The target was an L,D-transpeptidase from Synechococcales, possibly a single domain of it: MSAPDAHASTQTSAGSQLVDTKQGVAVATPASDEAPGGRELVLDRRQRRLLVLENGQEIRRFPVAVGMPGWETPVGRFEVMELRTNPVWQHPANGRLIPPGPANPLGSRWIGFYRDCKGRRGFNGQEHLVVQGCVTAGFHGTPNRASVGQAVSHGCVRLYDEHVQALYNLVQLGTPVTVLP

The starting antibody Fv, numbered sequentially along each chain, was: VH: EVQLLESGGGVVQPGGSLRLSCAASGFTFSDVEMNWVRQAPGRGLEWVSAINSVRGLTYYADSVKGRFTISRDNSKNTLYLQMNSLRAEDTAVYYCAKNGDEDDEDYSLSSMAYWGQGTLVTVSS VL: DIVMTQSPLSLPVTPGEPASISCRSSQSLGGEEIHVEADWYLQKPGQSPQLLIYLTENRASGVPDRFSGSGSGTDFTLKISRVEAEDVGVYYCMQNMVIPLTFGQGTRLEIK

This is the structural model for those sequences.
């Protein structure tokens, strides 16, 4: 199961529950004075690898799934703007809620870093969808271990669930996130 | 086709220096992490150093920190290992290795998918 | 540092029989357990190492399907369903999640 909110037509998490932004502008939380002391995340989409740097030095690395062609994970400089443990996932097409647990496509953690509320349409690999809320992207777990290391999502970044738990403990709101081209 | 060719090995006395080179072709050299891995005669593999594509960060095994310097020249598609203050325990075949990237067919990203033939460094008095 | 410990270190096998090699990761100085993934490399006699398995379970391009990897967390296994003469060599597990990158000691597979 792909993260449906990773593309413009659907939300990857309960992020649709957080739409409180101006249309047509990617919403970023201003940089926080409370950011970790020089800790930042760098996503290398080409190597499908997330680096955790502290004071310019790598302290951890994780294999990741990234957005597939046509649904690339957004490139640029962002910051962690949302943190959730044991998230509820909302299916973008029918609104059904999947509670935390082994069937939840987000796994045990959500770390959001991108939100664009222009109402842009998305593509799910089969059809174009009308998107009424914000498009979001984030780091999250997955019940589908085979997807890690591949470009198969709709823009979100998937980690093994045990890895996203480790990552969650390494970041805070305002942690810089750089997604490389 | 990815190709890696090491050179610059030879015999050197303890305390001496050598510079190894790895000529690379068949991929976008600046976009990938490159590694040096060594193998002492009759022994197993030991990772020595890496230079990544993220801000050109460099990493070293503790056994070589302060003595070895990894670098690359993207205009020449060449990886280097400057080895100073050589010791007998540095005697080994030195391989350069390329991590996989999205341009590779097998998607073996983060893993050393391609290896050169190696170059022998012998440190003896 | 993460230590990768292989077992067995020597593995004589009759052709056509299965083979299994295990690899465990641990912290060299006792710290919190860190879960890694395993790569497996084969070095045939007189050759450079070649990647067999990455991210614990994935075969590299051109690797026969008689090779399989499994495991999670800190325990990893490479299996060969039916050993062939061309499989002779030294097998190394490796982790690339924590700097420094570390290999296991190697398992020498020989035909008996």
């Amino acid at each position: 199961m792909s993260a449906p909110d990773a593309h413009a037509s659907t939300q990857t998490s309960a992020g649709s529950q957080l739409v409180d932004t101006k249309q047509g502008v990617a919403v970023a939380t201003p940089a926080s004075d409370e950011a970790p002391g020089g800790r930042e995340l760098v996503l290398d989409r080409r190597q499908r690898r997330l680096l955790v740097l502290e004071n310019g030095q790598e302290i951890r690395r994780f294999p990741v799934a990234v957005g597939m062609p046509g649904w690339e994970t957004p490139v640029g400089r962002f910051e962690v703007m949302e943190l959730r443990t044991n998230p509820v996932w909302q299916h973008p097409a029918n609104g059904r809620l999947i509670p935390p647990g082994p069937a939840n496509p987000l796994g045990s953690r959500w770390i959001g870093f991108y939100r664009d509320c222009k109402g842009r349409r998305g593509f799910n690999g089969q059809e174009h969808l009308v998107v009424q809320g914000c498009v979001t992207a984030g780091f999250h777990g997955t019940p589908n271990r085979a997807s890690v290391g591949q470009a198969v999502s709709h823009g979100c970044v998937r980690l093994y669930d045990e890895h996203v738990q480790a990552l969650y403990n390494l970041v805070q709101l305002g942690t810089p996130v750089t997604v490389l081209p | 086709e990815v190709q890696l060719l090491e050179s610059g090995g030879g015999v050197v006395q303890p305390g001496g220096s050598l510079r190894l080179s790895c000529a690379a072709s068949g991929f976008t050299f600046s976009d990938v992490e490159m590694n040096w891995v060594r193998q002492a005669p009759g022994r197993g593999l030991e990772w020595v150093s890496a230079i990544n594509s993220v801000r050109g960060l460099t990493y070293y095994a503790d056994s070589v920190k302060g003595r070895f310097t990894i670098s690359r020249d993207n205009s020449k598609n060449t990886l280097y290992l400057q080895m100073n203050s050589l010791r007998a325990e540095d005697t080994a075949v030195y391989y350069c290795a390329k991590n996989g990237d999205e341009d590779d067919e097998d998607y073996s990203l983060s893993s050393m998918a391609y290896w050169g033939q190696g170059t022998l460094v012998t440190v003896s008095s | 540092d993460i230590v990768m410990t292989q077992s067995p270190l020597s593995l004589p096998v009759t052709p056509g029989e299965p083979a299994s090699i295990s690899c465990r990761s641990s912290q060299s100085l006792g710290g919190e357990e860190i879960h890694v993934e395993a790569d497996w490399y084969l070095q045939k006699p007189g050759q450079s190492p070649q990647l067999l398995i990455y991210l614990t379970e994935n075969r590299a391009s051109g690797v026969p399907d008689r090779f399989s990897g499994s495991g999670s967390g800190t325990d990893f296994t490479l299996k060969i369903s039916r050993v062939e003469a061309e499989d002779v060599g030294v097998y190394y597990c490796m982790q690339n999640m924590v700097i420094p990158l570390t290999f296991g000691q190697g398992t020498r597979l020989e035909i008996k």

All structures and binding outcomes described here were predicted by computation, and none was measured.

For the heavy-chain Val54→Met mutant, the predicted strength of binding shrank sharply. In the starting design, Val54 of CDR-H2 rested against Val42 and Leu51, a hydrophobic patch on the target's strands. With methionine there, the antibody could not be placed reliably on the target. Methionine is also nonpolar, but it is longer and more flexible, so the patch probably suited the compact shape of valine. The starting design remained the parent, meaning the best design so far and the basis for the next swap.

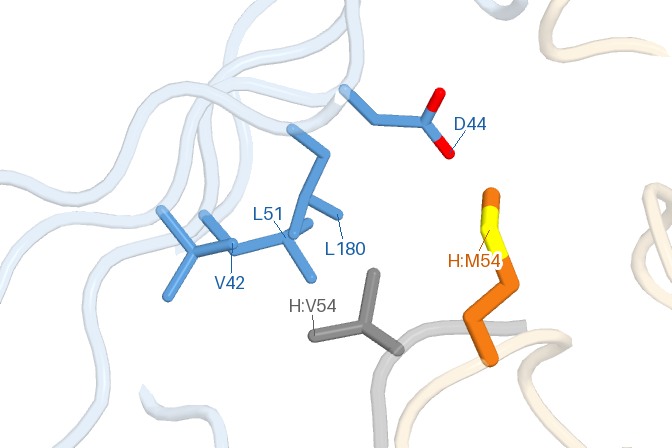
Heavy-chain Val54→Met is laid onto the parent's pose near target Val42, Asp44, Leu51 and Leu180, with the old side chain gray, the new one orange and target residues blue. Only one of the repeated predictions is pictured each time, with dashes for its possible hydrogen bonds; the text goes by what most predictions agree on, which may be fewer bonds.

Heavy-chain Glu33→Ile gave what was likely a far poorer binder than the parent. Glu33, in CDR-H1, had formed salt bridges with target Arg49 and Arg61, whereas the mutant yielded no trustworthy model of the complex. Isoleucine can neither balance an arginine's charge nor accept its hydrogen bonds, and the loss of a long polar side chain that reached these residues was the likely cause. The swap was discarded.

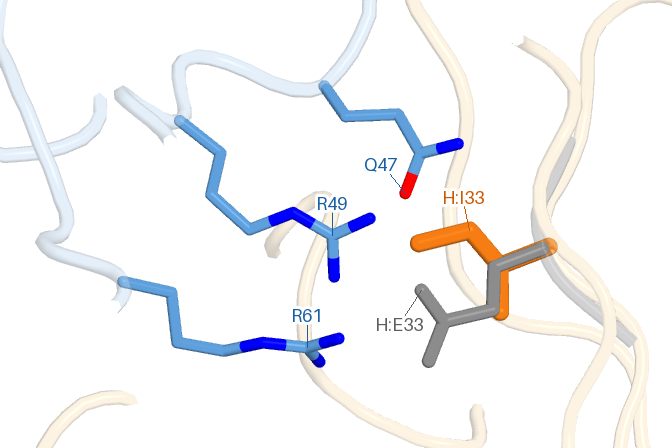
Heavy-chain Glu33→Ile is laid onto the parent's pose beside target Gln47, Arg49 and Arg61.

Heavy-chain Asn99→Asp counted as a winner for predicted binding. Asn99, in CDR-H3, had only brushed target Gln47 and Arg49, but aspartate formed a salt bridge with Arg49. The swap added a negative charge with almost no change in shape, which plausibly suited this arginine-rich surface. Other contacts appeared as well: heavy-chain Gly100 made a backbone hydrogen bond to target Gln47, light-chain Glu37 settled against target His163, and light-chain Asn96 hydrogen-bonded to target Arg61. This mutant became the parent.

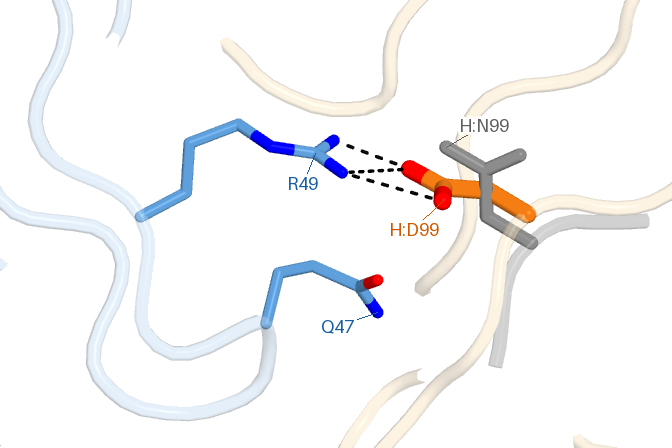
Heavy-chain Asn99→Asp is shown with target Gln47 and Arg49.

Given heavy-chain Tyr59→Phe, modelled binding to the target dropped steeply. Tyr59 of CDR-H2 had both lain against target Glu58 and hydrogen-bonded to it, and the mutant had no dependable binding arrangement. Phenylalanine keeps the ring and lacks only the hydroxyl group. The result therefore suggested that the hydrogen bond mattered, and that a bare ring was a poor neighbour for the glutamate. Tyrosine was retained.

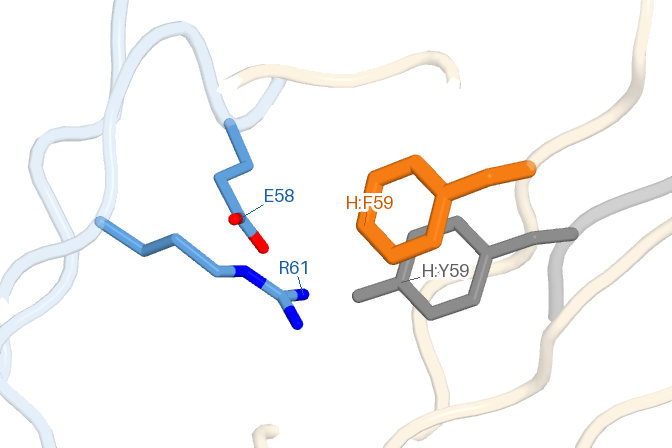
Heavy-chain Tyr59→Phe is shown with target Glu58 and Arg61.

Light-chain Ile34→Phe seemed to hurt predicted binding. Ile34, in CDR-L1, had merely grazed target Arg60, while the larger phenylalanine pressed against Arg60, Phe62 and Ala166. Light-chain His35 also gained a backbone hydrogen bond to target His163, and light-chain Met97 came to rest on that same residue. On the other side of the ledger, heavy-chain Glu102 lost its packing against target Arg46. The ring may have shifted the antibody at some cost to the heavy chain's fit, although the contacts did not clearly explain the decline. The parent was unchanged.

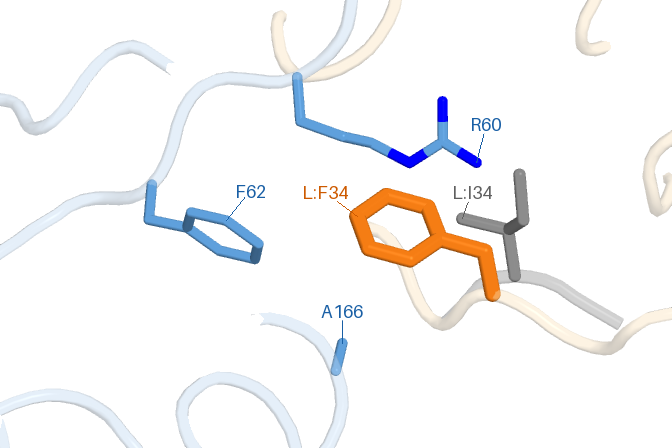
Light-chain Ile34→Phe is shown with target Arg60, Phe62 and Ala166.

The interaction made by the light-chain Glu37→Arg mutant was predicted to lose much of the parent's strength. Glu37 of CDR-L1 had formed a salt bridge with target Arg145 and leaned on Tyr160 and His163, though it also lay near the like-charged Glu162. Reversing its charge might have relieved that repulsion, but it would also have set one arginine against another, and no credible complex emerged. The pairing with Arg145 apparently outweighed the awkward proximity of Glu162, and glutamate stayed.

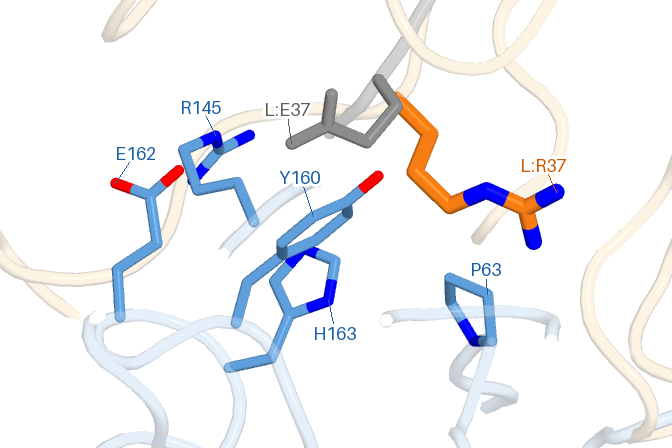
Light-chain Glu37→Arg is laid onto the parent's pose among target Pro63, Arg145, Tyr160, Glu162 and His163.

For the heavy-chain Leu57→Arg mutant, the computed strength of binding fell greatly. Leu57, in CDR-H2, had made a nonpolar contact with Leu53 on a target strand. With arginine in its place, the antibody's position on the target became uncertain. A long, charged side chain is costly to strip of water, and a leucine neighbour offers it no polar partner in return, which may account for the loss. The swap was not kept.

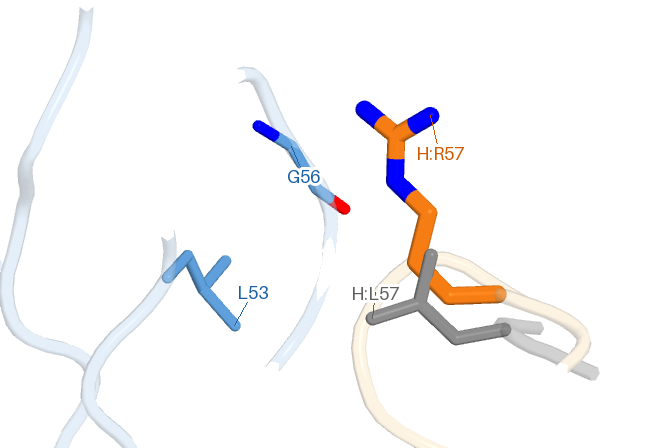
Heavy-chain Leu57→Arg is shown with target Leu53 and Gly56.

Heavy-chain Glu33→Asp produced what was expected to be a much weaker binder than the parent. In this parent, Glu33 was salt-bridged to target Arg61, while Arg49 was paired with heavy-chain Asp99. Aspartate preserved the charge but shortened the side chain by a methylene group, and the complex could no longer be modelled with confidence. Charge alone was evidently insufficient, perhaps because the shorter residue could not reach Arg61. Glu33 was retained.

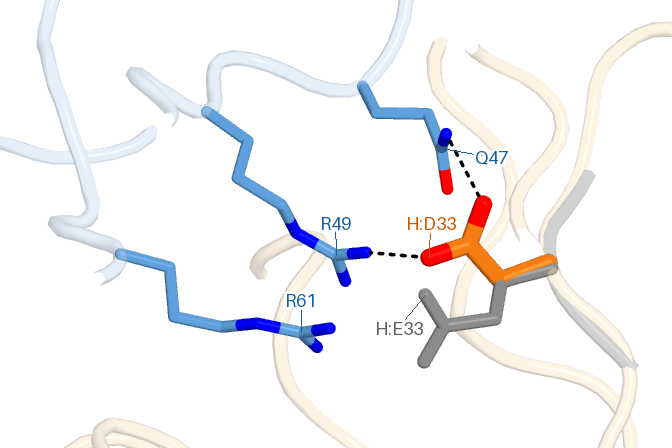
Heavy-chain Glu33→Asp is shown with target Gln47, Arg49 and Arg61.

Heavy-chain Arg55→Lys counted as a heavy loser for predicted binding. Arg55 of CDR-H2 had formed a salt bridge with target Glu40, but the lysine mutant found no convincing placement. Both residues are positive, yet arginine reaches farther, and its flat guanidinium group can engage both oxygens of a carboxylate at once. That geometry was probably what Glu40 required, and the parent kept its arginine.

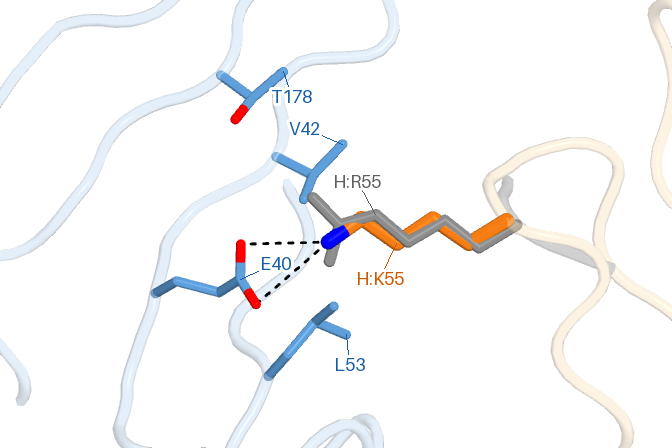
Heavy-chain Arg55→Lys is shown with target Glu40, Val42, Leu53 and Thr178.

Given heavy-chain Glu102→Pro, predicted binding to the target rose. Glu102, in CDR-H3, had lain along target Arg46 and formed a salt bridge with it, whereas proline nestled against Gln47 and Arg48. Arg46 was not left unpaired, because the neighbouring heavy-chain Asp101 took up a salt bridge with it. Light-chain Met97 also gained contact with target His163, while the hydrogen bonds from heavy-chain Gly100 to target Gln47 and from light-chain Asn96 to target Arg61 disappeared. Proline restricts the backbone and may have held the loop in a favorable shape, with a nearby acid covering for the lost charge. This mutant, carrying both Asp99 and Pro102, became the parent.

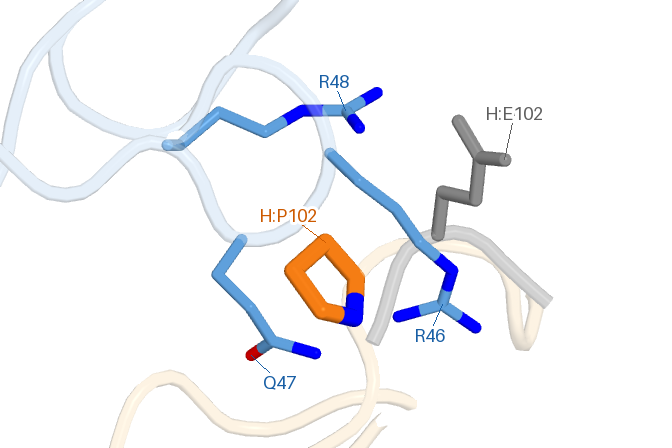
Heavy-chain Glu102→Pro is shown with target Arg46, Gln47 and Arg48.

Heavy-chain Ser110→Tyr appeared to harm modelled binding. Ser110 of CDR-H3 had made no lasting contact with the target. Tyrosine hydrogen-bonded to the backbone of target Gln47 and Arg48 and lay against Arg48, Arg49 and Pro63. In addition, heavy-chain Glu33 regained its salt bridge with target Arg49, and light-chain Asn96 its hydrogen bond to target Arg61. These gains did not explain the outcome; one possibility was that the bulky ring crowded the loop or buried polar groups at too high a price. Serine stayed.

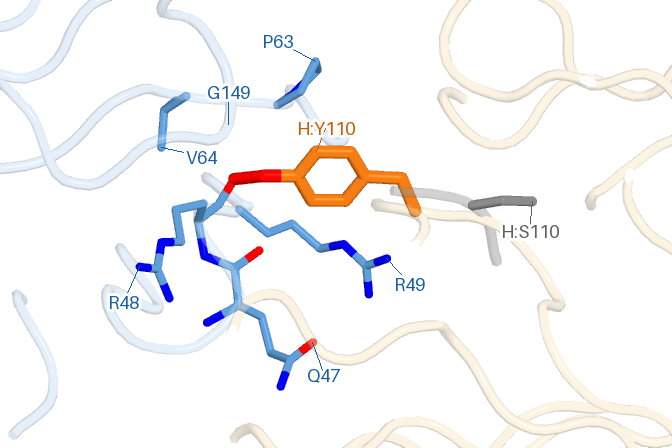
Heavy-chain Ser110→Tyr is shown with target Gln47, Arg48, Arg49, Pro63, Val64 and Gly149.

The interaction made by the light-chain Leu101→Phe mutant was predicted to gain strength over that of the parent. Leu101, in CDR-L3, had not touched the target consistently, but phenylalanine reached target Arg61 and rested against it. An aromatic face can pack well with both the aliphatic stem and the charged end of an arginine. The ring probably filled available space without disturbing its neighbours, since no contact was lost elsewhere. This mutant became the parent.

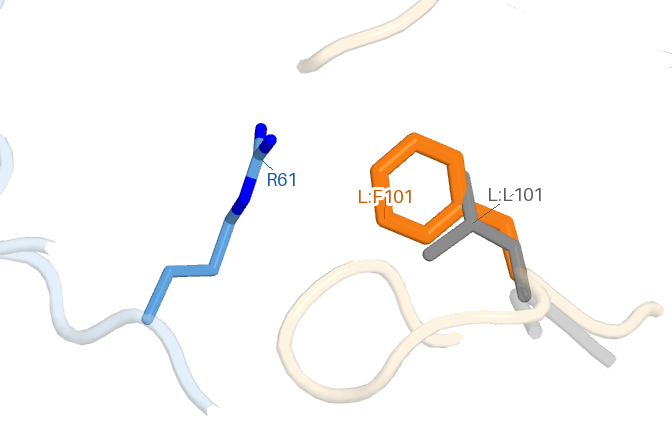
Light-chain Leu101→Phe is shown with target Arg61.

For the heavy-chain Ser110→Tyr mutant, now made in the parent carrying light-chain Phe101, the expected strength of binding shrank. Ser110 had only skimmed target Arg49. Tyrosine hydrogen-bonded to the backbone of target Arg48 and Val64 and contacted Arg48, Arg49, Pro63 and Gly149, while light-chain Ile34 lost its contact with target Arg60. That loss could not be the whole explanation, because the earlier tyrosine mutant had declined without it. In both backgrounds the ring seemed to cost more than its contacts returned, and the swap was set aside.

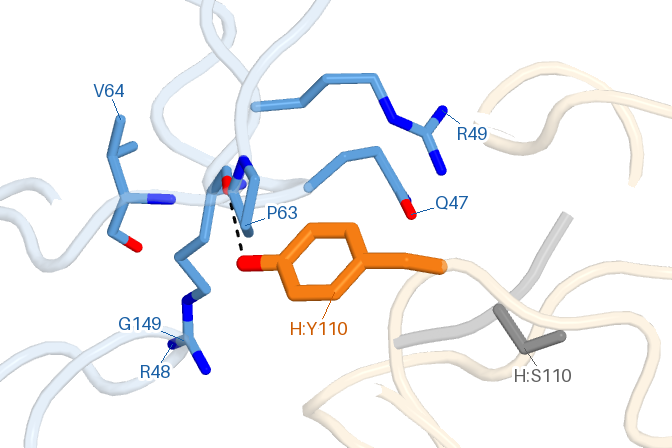
Heavy-chain Ser110→Tyr is shown in the parent carrying light-chain Phe101, with target Gln47, Arg48, Arg49, Pro63, Val64 and Gly149.

Heavy-chain Glu33→Gln gave what was likely a poorer binder than the parent. Glutamine has the length of glutamate without its charge, and the salt bridge with target Arg61 gave way to a hydrogen bond. Heavy-chain Asp103 gained packing against target Arg46, and light-chain Ile34 lost its contact with target Arg60. The decline was milder than with isoleucine or aspartate, although those were tested in earlier parents. Together, these swaps suggested that position 33 needed a polar group with enough reach and did best when that group was also negative. Glutamate was kept.

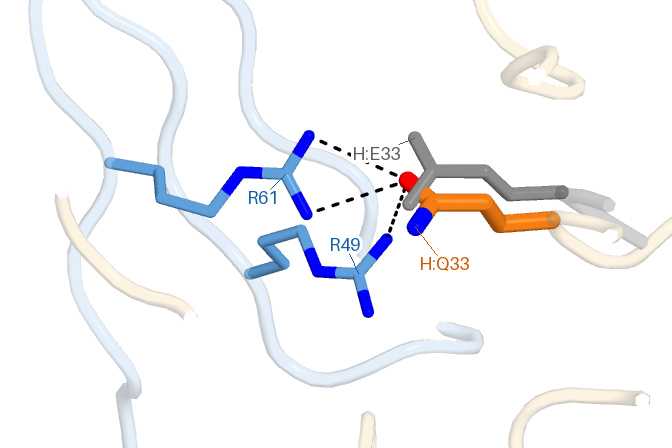
Heavy-chain Glu33→Gln is shown with target Arg49 and Arg61.

The best design overall combined heavy-chain Asn99→Asp/Glu102→Pro with light-chain Leu101→Phe. It was predicted to bind far better than the starting design, and its interface was modelled with confidence.

Its sequence was: VH: EVQLLESGGGVVQPGGSLRLSCAASGFTFSDVEMNWVRQAPGRGLEWVSAINSVRGLTYYADSVKGRFTISRDNSKNTLYLQMNSLRAEDTAVYYCAKDGDPDDEDYSLSSMAYWGQGTLVTVSS VL: DIVMTQSPLSLPVTPGEPASISCRSSQSLGGEEIHVEADWYLQKPGQSPQLLIYLTENRASGVPDRFSGSGSGTDFTLKISRVEAEDVGVYYCMQNMVIPFTFGQGTRLEIK

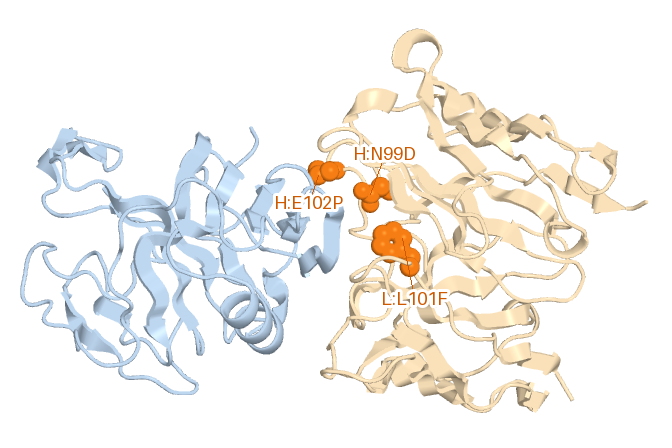
The whole final complex is shown with the target pale blue, the antibody pale orange and the side chains that differ from the start as orange spheres.

The predictions favored a binder that met the target's arginines with well-placed acids. In the final model, heavy-chain Asp31 and Asp101 paired with target Arg46, heavy-chain Asp99 with Arg49, heavy-chain Glu33 with Arg61, and light-chain Glu37 with Arg145. The target's acidic residues called for specific partners too: an arginine at heavy-chain position 55 for Glu40, and a tyrosine with its hydroxyl at heavy-chain position 59 for Glu58.

Around these polar contacts, the models favored nonpolar side chains of the appropriate size. Compact heavy-chain Val54 sat by target Leu51, heavy-chain Pro102 fitted against target Arg46, Gln47 and Arg48, and light-chain Phe101 covered target Arg61. Heavy-chain Leu109 and light-chain Leu55 and Met97 gathered around target Pro63, though these positions were never varied.

The predictions disfavored shortening or neutralizing heavy-chain Glu33, reversing the charge of light-chain Glu37, and placing arginine at heavy-chain position 57. They also warned against the seemingly conservative swaps of heavy-chain Val54→Met, Arg55→Lys and Tyr59→Phe. Large rings at light-chain position 34 and heavy-chain position 110 were best avoided as well, since they touched more of the target yet lowered predicted binding.